# Nanobody variants against a DUF5675 domain-containing protein

The target is a DUF5675 domain-containing protein from Bacteroidota.

Target sequence: MVVVLNRSYFPEGTQGFLEWNGILVCYTIELPWLENQRRISCIPEGEYVLQKRFSPKFKWHLHLQNVPGRDFILIHPANDATKELLGCIAPLTIQTGIGKGSGSRKALEKLKAIVYKALANNEEVKIRIQSKKIVL

Starting nanobody, numbered sequentially rather than by an antibody scheme: EVQVVESGGGLVQPGGSLRLSCAASGFPPSGRVLVMGWYRQAPGNQHERVAIIHEDGKAFYPDSVKGRFTISRDNAKNTGYLQMNSLKSEDTAVYYCAALIYGRRLRFYWGQGTQVTVSS

Predicted structure:
């Protein structure tokens, strides 16, 4: 199973949308691309294996494996990338500005429903992160 | 209030040079400019990043300007510079300084832009 994250890069943040089988799952926000620098940049484009992860703060969420030069890159709830992210990806129901939006927990549950079902069936799940046309 | 101000734009012939300056100010003495960058926009186009420089002095450029443009910064003055050499008509744009600044919180600040025009 592959979910596809299509990114658009802006100086203030990175916006995107996740698709599965050509169908929109949710929108995303990330930090801007600042050359993979820890704590201030989004992560490199590429394919990453997704696993389930639990923490007291985010409960059940998703963990990207083997991200070059980074640790604990997650898909977790957040509505403002610059305030709440250190390189992770936040799903969103509604985008309200560059690197900002709302309904992140609802969007995460929608993504988890697809991904966790596949993982429960012993299917490997990857996220493919790629660029799309830059949007002003 | 935190602000970022560009200067140094103008009209130059192809093959010429310009030096842009960017001054960041209005944050507490404990504040830091983590990244400074230059972005450009021609009419009807999207922003293109042409240089960034991290606090440690490491600089990055896209292929379109690599070898022609050099970014530098003076951390004591919270000022960045963009040296633009071998200018082409394709470099004509409004050039914006932008900076990721930790003052009381971490935020991205834009300047108002300076026009660079390369024409014969």
């Amino acid at each position: 199973m592959v979910v596809v994250l299509n990114r658009s890069y802006f100086p203030e943040g990175t916006q995107g949308f996740l698709e599965w089988n050509g169908i929109l799952v949710c929108y995303t926000i990330e930090l801007p691309w600042l050359e993979n620098q820890r704590r201030i940049s989004c992560i490199p484009e590429g394919e990453y294996v997704l696993q389930k992860r639990f923490s007291p703060k985010f409960k059940w969420h998703l963990h990207l494996q083997n991200v070059p030069g980074r640790d604990f890159i997650l898909i977790h709830p957040a509505n403002d990338a610059t305030k709440e992210l250190l390189g992770c990806i936040a799903p969103l129901t509604i985008q309200t500005g560059i690197g900002k939006g709302s309904g992140s927990r609802k969007a995460l549950e929608k993504l988890k429903a697809i991904v966790y079902k596949a993982l429960a069936n012993n299917e490997e799940v990857k996220i493919r992160i790629q660029s799309k046309k830059i949007v002003l | 209030e935190v602000q970022v101000v560009e200067s140094g734009g103008g009209l130059v012939q192809p093959g010429g040079s310009l030096r842009l300056s960017c001054a960041a100010s209005g944050f507490p003495p404990s504040g830091r400019v983590l990244v400074m960058g230059w972005y450009r926009q021609a009419p009807g186009n999207q922003h293109e990043r042409v240089a960034i420089i991290h606090e440690d002095g490491k600089a990055f450029y896209p292929d379109s300007v690599k070898g022609r443009f050099t970014i530098s910064r003076d951390n004591a003055k919270n000022t960045g510079y963009l040296q633009m050499n071998s200018l082409k008509s394709e470099d004509t744009a409004v050039y914006y300084c932008a900076a990721l600044i930790y003052g009381r919180r971490l935020r991205f600040y834009w300047g108002q832009g300076t026009q660079v025009t390369v024409s014969s």

The structures and binding effects described here may be reasonable, but all are computed and none has been measured.

## CDR1 and CDR2 beside target Leu34 and Gln37

The first variant changes valine 35 to tyrosine in the binder's CDR1, and it ranks worse than the start. Val35 rests against target Leu34, a simple pairing of aliphatic side chains. With tyrosine there, the complex cannot be modelled with confidence, so we have no new contacts to inspect. A large ring with a polar tip may suit this spot less well, and valine stays.

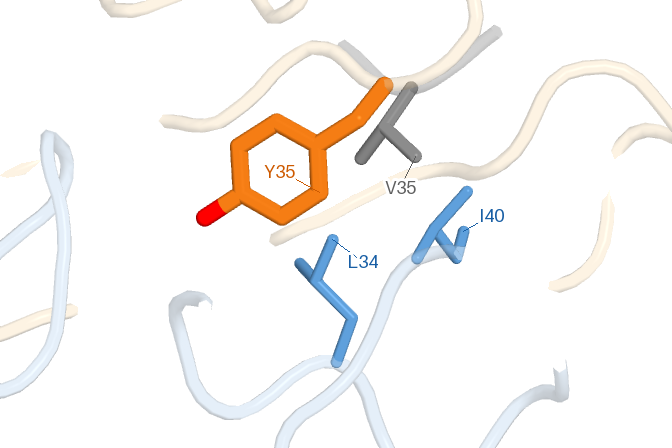
Valine 35 to tyrosine, with the old side chain in gray, the new one in orange, and target Leu34 and Ile40 in blue. Dashes in these pictures mark polar contacts in a single prediction; a bond that most other predictions lack is treated as absent in the text.

Changing histidine 54 to valine in CDR2 together with phenylalanine 108 to tryptophan in CDR3 is disfavored by the calculation. In the starting design, binder His54 lies against target Gln37, while Phe108 covers target Pro11 and Glu12. The variant has no reliable placement on the target, and we cannot assign the loss to either substitution. Neither is kept.

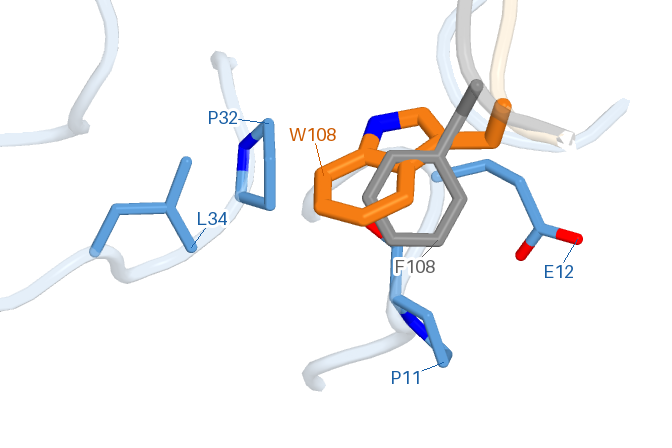
Phenylalanine 108 to tryptophan, with target Pro11, Glu12, Pro32 and Leu34.

## CDR3 near target Thr82 and Pro32

Leucine 106 to arginine, in CDR3, is predicted to stabilize the complex. The leucine only grazes target Thr82, whereas the arginine hydrogen-bonds to the backbone of target Arg39, Thr82 and Leu85. Its long side chain ends in a spread of hydrogen-bond donors, well suited to reaching carbonyls on separate stretches of chain. That probably outweighs the contact that binder Phe108 loses with target Pro11. This becomes the best design so far.

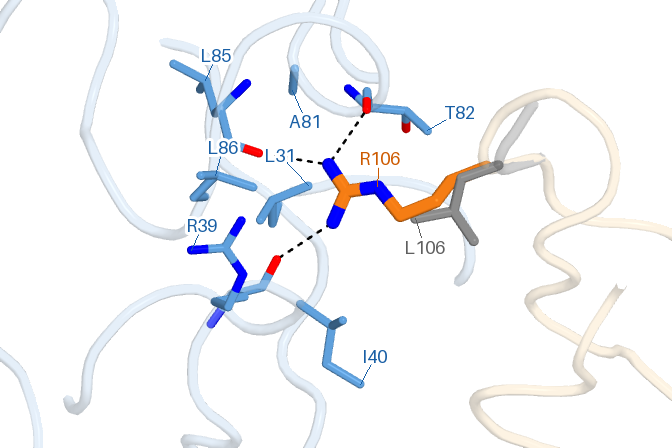
Leucine 106 to arginine, among target residues including Arg39, Thr82 and Leu85.

On that background, phenylalanine 108 to isoleucine ranks far worse. The binder's phenyl ring now sits against target Glu12 and Pro32, and with isoleucine no trustworthy arrangement emerges. Aromatic faces often pack well on proline, and a shorter, branched side chain may be a poor replacement for that flat surface. Phe108 is retained.

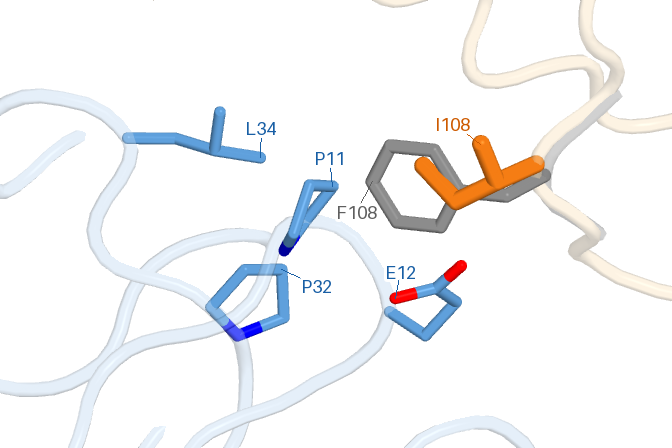
Phenylalanine 108 to isoleucine, with target Pro11, Glu12, Pro32 and Leu34.

## The target loop from Leu34 to Ile40

Histidine 54 to threonine is expected to enhance affinity. In the best design so far, binder His54 lies against target Gln37 and hydrogen-bonds both to it and to the backbone of target Leu34. Threonine keeps only the packing against Gln37. Elsewhere, binder Phe60 gains contact with Gln37, and binder Val35 loses touch with Leu34. The smaller residue may let CDR2 settle differently, but these contacts do not clearly explain the gain. Thr54 is carried forward with Arg106.

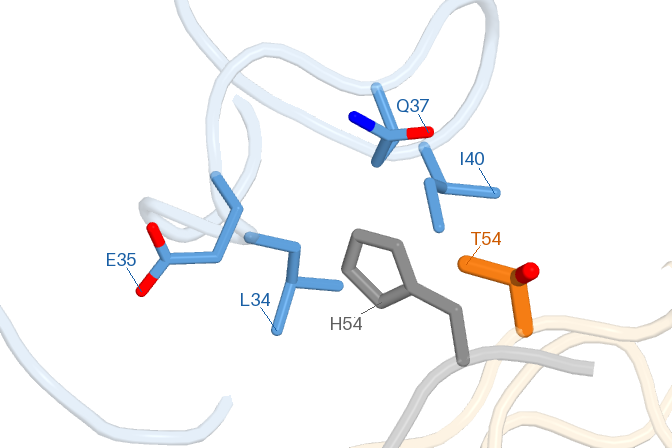
Histidine 54 to threonine, with target Leu34, Glu35, Gln37 and Ile40.

Combining valine 35 to tryptophan with threonine 54 to isoleucine is predicted to destabilize the complex. Binder Val35 touches target Ile40 at this stage, and tryptophan reaches Leu34 as well. Ile54 keeps the contact with target Gln37 and adds Ile40. Meanwhile, binder Leu100 trades target Ile40 for Thr82, and Phe108 trades target Pro32 for Pro11. The added bulk may win local contacts at the expense of CDR3 packing, although the substitutions cannot be judged separately. Both are dropped.

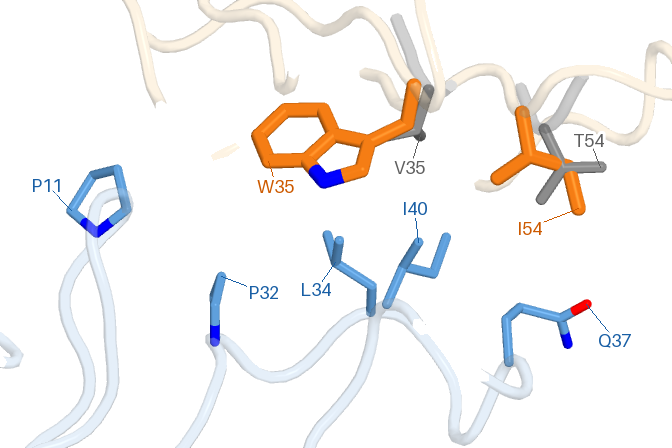
Valine 35 to tryptophan and threonine 54 to isoleucine, with target Pro11, Pro32, Leu34, Gln37 and Ile40.

Phenylalanine 60 to lysine, in CDR2, is strongly disfavored by the calculation. The binder's ring lies across target Glu35 and Gln37. One might expect lysine to pair with the glutamate, yet the variant yields no dependable model of the complex. The likely lesson is that these polar residues also offer a packing surface, through their methylene groups and flat ends, which a ring uses better than a flexible, charged chain.

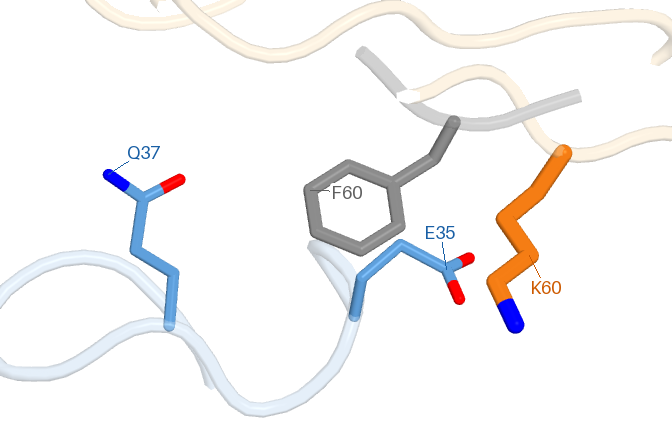
Phenylalanine 60 to lysine, beside target Glu35 and Gln37.

At the same position, phenylalanine 60 to asparagine is expected to reduce affinity sharply. Again the binder's position is uncertain. An amide could in principle hydrogen-bond to target Glu35 or Gln37, but it covers much less surface than the ring. Because a neutral replacement also fares badly, loss of the ring is a simpler explanation for both results than charge. Phe60 stays.

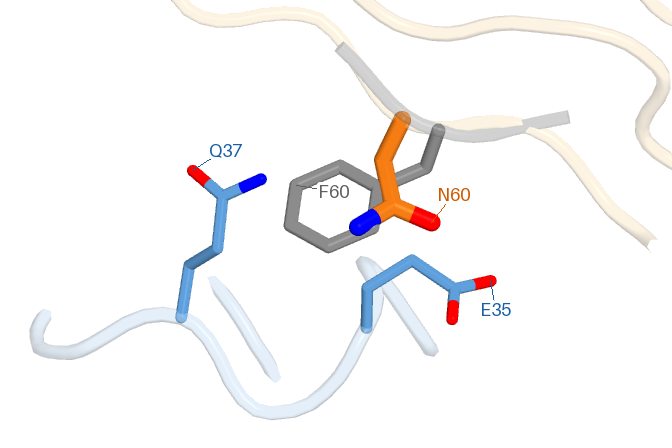
Phenylalanine 60 to asparagine, beside target Glu35 and Gln37.

## CDR3 against target Glu12, Pro32 and Lys83

With phenylalanine 108 to leucine, the design ranks far worse than the best so far. Leucine keeps the contact with target Glu12 but touches Pro11 in place of Pro32, and the binder's framework Trp110 loses its hydrogen bond to Glu12. Taken with the isoleucine result, this suggests that hydrophobicity alone is insufficient at 108. A ring may both reach Pro32 and help keep the neighboring contacts aligned, and phenylalanine is retained.

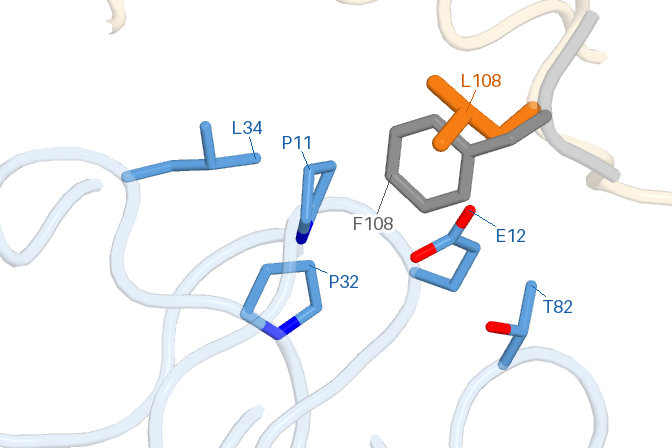
Phenylalanine 108 to leucine, with target Pro11, Glu12, Pro32, Leu34 and Thr82.

Arginine 105 to tyrosine, paired with phenylalanine 108 to tryptophan, is favored by the calculation. Binder Arg105 lies against Lys83 in a target helix, bringing positive charges close together. Tyrosine preserves the packing without that repulsion. Trp108 keeps the contacts with target Glu12 and Pro32, and its larger ring extends to Leu34. Either change could account for the gain, and neither is tested alone. Both join Thr54 and Arg106 in the best design so far.

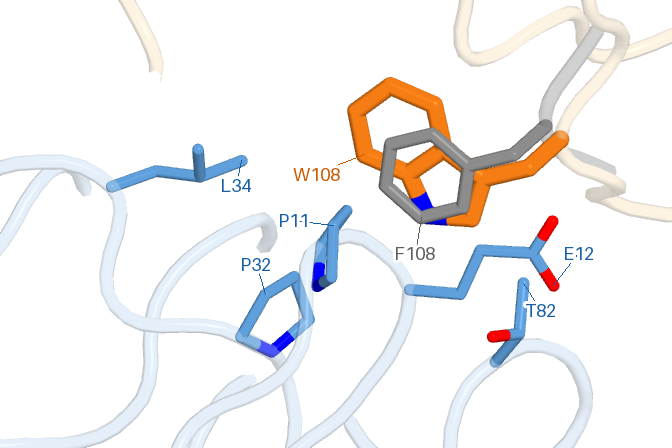
Phenylalanine 108 to tryptophan, with target Pro11, Glu12, Pro32, Leu34 and Thr82.

## CDR2 around target Gln37

Threonine 54 to valine leaves the ranking about where it was. Binder Thr54 now only brushes target Gln37 and Ile40, and valine, with a methyl in place of the hydroxyl, sits against Ile40. The side chains are similar in size and shape, so the hydroxyl appears to matter little. Threonine is kept. Notice that Val54 and Trp108 are tolerated together here, although they ranked worse in the starting design, which suggests that their effect depends on the rest of the binder.

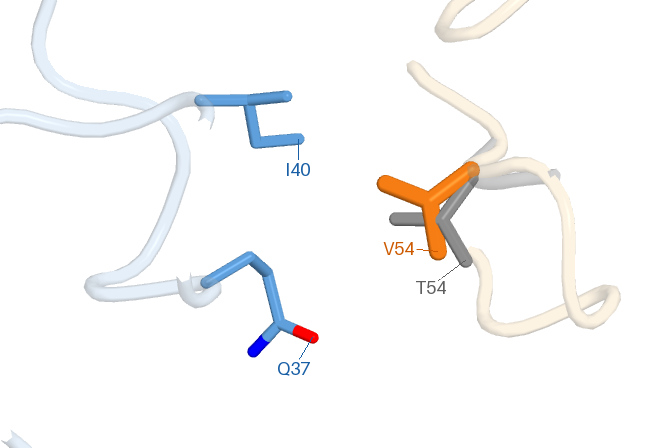
Threonine 54 to valine, beside target Gln37 and Ile40.

Phenylalanine 60 to tyrosine is predicted to destabilize the complex. The ring still lies over target Glu35 and Gln37, and the new side chain even adds a hydrogen bond to Gln37, so the contacts do not explain the loss. One possibility is that stripping water from the hydroxyl costs more than the bond returns. The binder keeps Phe60.

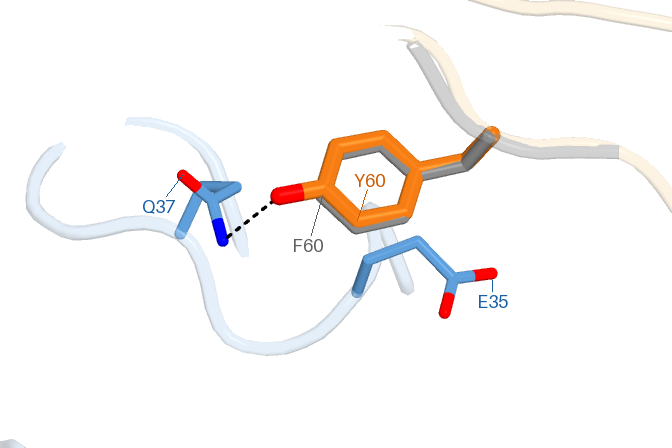
Phenylalanine 60 to tyrosine, beside target Glu35 and Gln37.

## The CDR loops across the binding face

A variant carrying both phenylalanine 60 to serine and arginine 106 to histidine ranks far worse. In the best design so far, binder Phe60 covers target Glu35 and Gln37, while Arg106 leans on target Thr82 and hydrogen-bonds to the backbone of Arg39 and Thr82. The variant cannot be placed with any certainty. Serine lacks the ring, and histidine is shorter than arginine and usually neutral, so both changes could plausibly hurt. Their shares are unknown, and neither is kept.

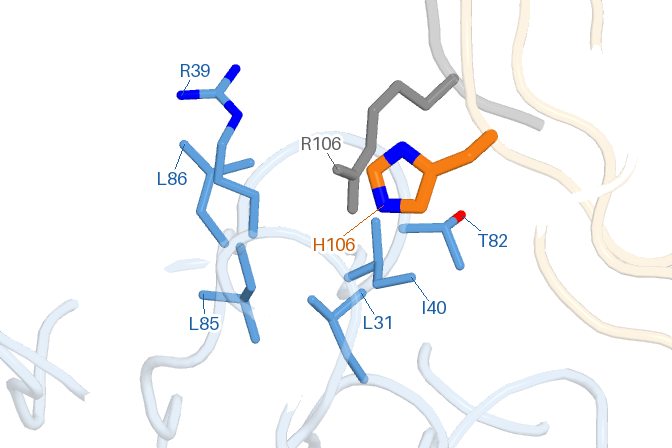
Arginine 106 to histidine, among target residues including Arg39, Thr82 and Leu85.

For tyrosine 102 to phenylalanine, in CDR3, predicted affinity is essentially unchanged. Neither side chain makes a persistent contact with the target, so removing the hydroxyl presumably leaves the interface undisturbed. Tyr102 remains.

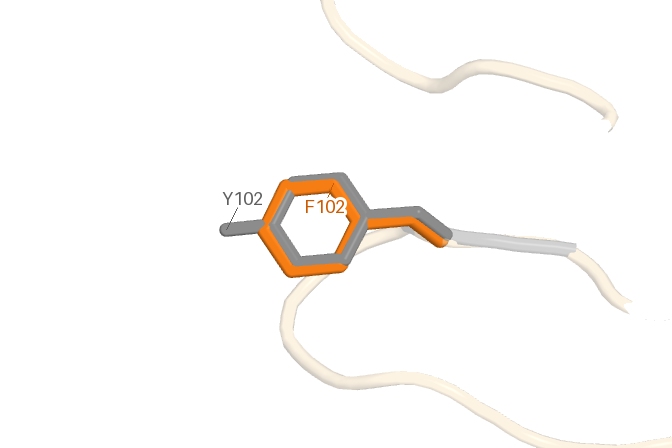
Tyrosine 102 to phenylalanine, with no target residue near enough to be drawn.

Together, valine 35 to leucine and tryptophan 108 to asparagine are expected to reduce affinity greatly. Binder Val35 nestles against target Leu34 and Ile40, and Trp108 spans target Glu12, Pro32 and Leu34. The variant gives no convincing bound structure. Losing the ring at 108 would fit the isoleucine and leucine results there, but the extra bulk at 35 may contribute too. Both substitutions are discarded.

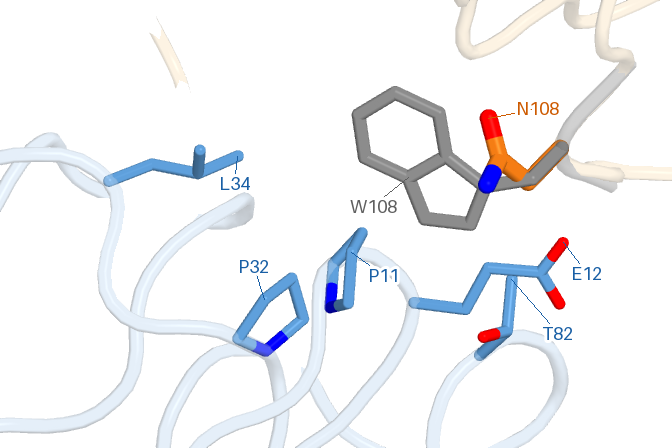
Tryptophan 108 to asparagine, laid onto the earlier design's pose, with target Pro11, Glu12, Pro32, Leu34 and Thr82.

## The interface as a whole

The best design overall carries histidine 54 to threonine, arginine 105 to tyrosine, leucine 106 to arginine and phenylalanine 108 to tryptophan. It ranks far better than the start, and its interface is predicted with confidence.

Final sequence: EVQVVESGGGLVQPGGSLRLSCAASGFPPSGRVLVMGWYRQAPGNQHERVAIITEDGKAFYPDSVKGRFTISRDNAKNTGYLQMNSLKSEDTAVYYCAALIYGRYRRWYWGQGTQVTVSS

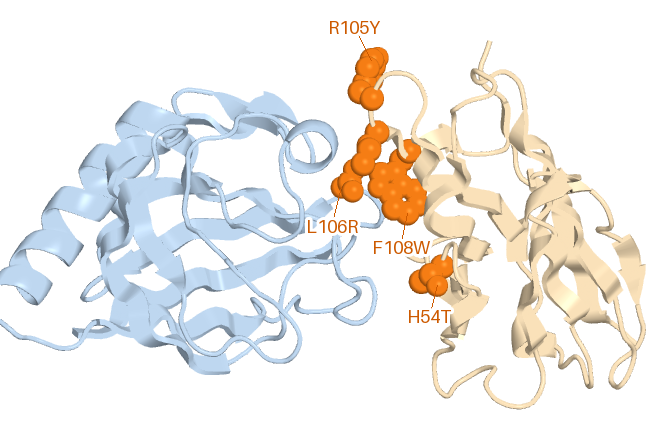
The whole final complex, with the target in pale blue, the binder in pale orange, and the side chains that differ from the start as orange spheres.

On this site, built mostly from target loops, the predictions favor aromatic packing combined with hydrogen bonds to the backbone. They prefer arginine at binder position 106, reaching the main chain of target Arg39 and Thr82, and an aromatic ring at 108, against target Glu12 and Pro32. Tryptophan there is favored in combination with an uncharged tyrosine at 105, beside target Lys83. At binder position 60, over target Glu35 and Gln37, phenylalanine outranks every replacement tried. Compact side chains do best at 35 and 54, with valine at the former and threonine or valine at the latter.

Other modelled contacts support these, though no variant tests them directly. Binder Arg49 forms a salt bridge with target Glu35 and a hydrogen bond to the Trp33 backbone. Binder Tyr39 and Trp110 meet target Pro11, with Trp110 also bonding to Glu12, while binder Ile52 and Leu100 touch target Leu34 and Ile40, respectively.

The predictions argue against giving up the rings at 60 and 108 and, more tentatively, against enlarging 35 or placing a positive charge beside target Lys83. They also give no automatic reward for an extra contact, so each one is best weighed against the packing it might disturb.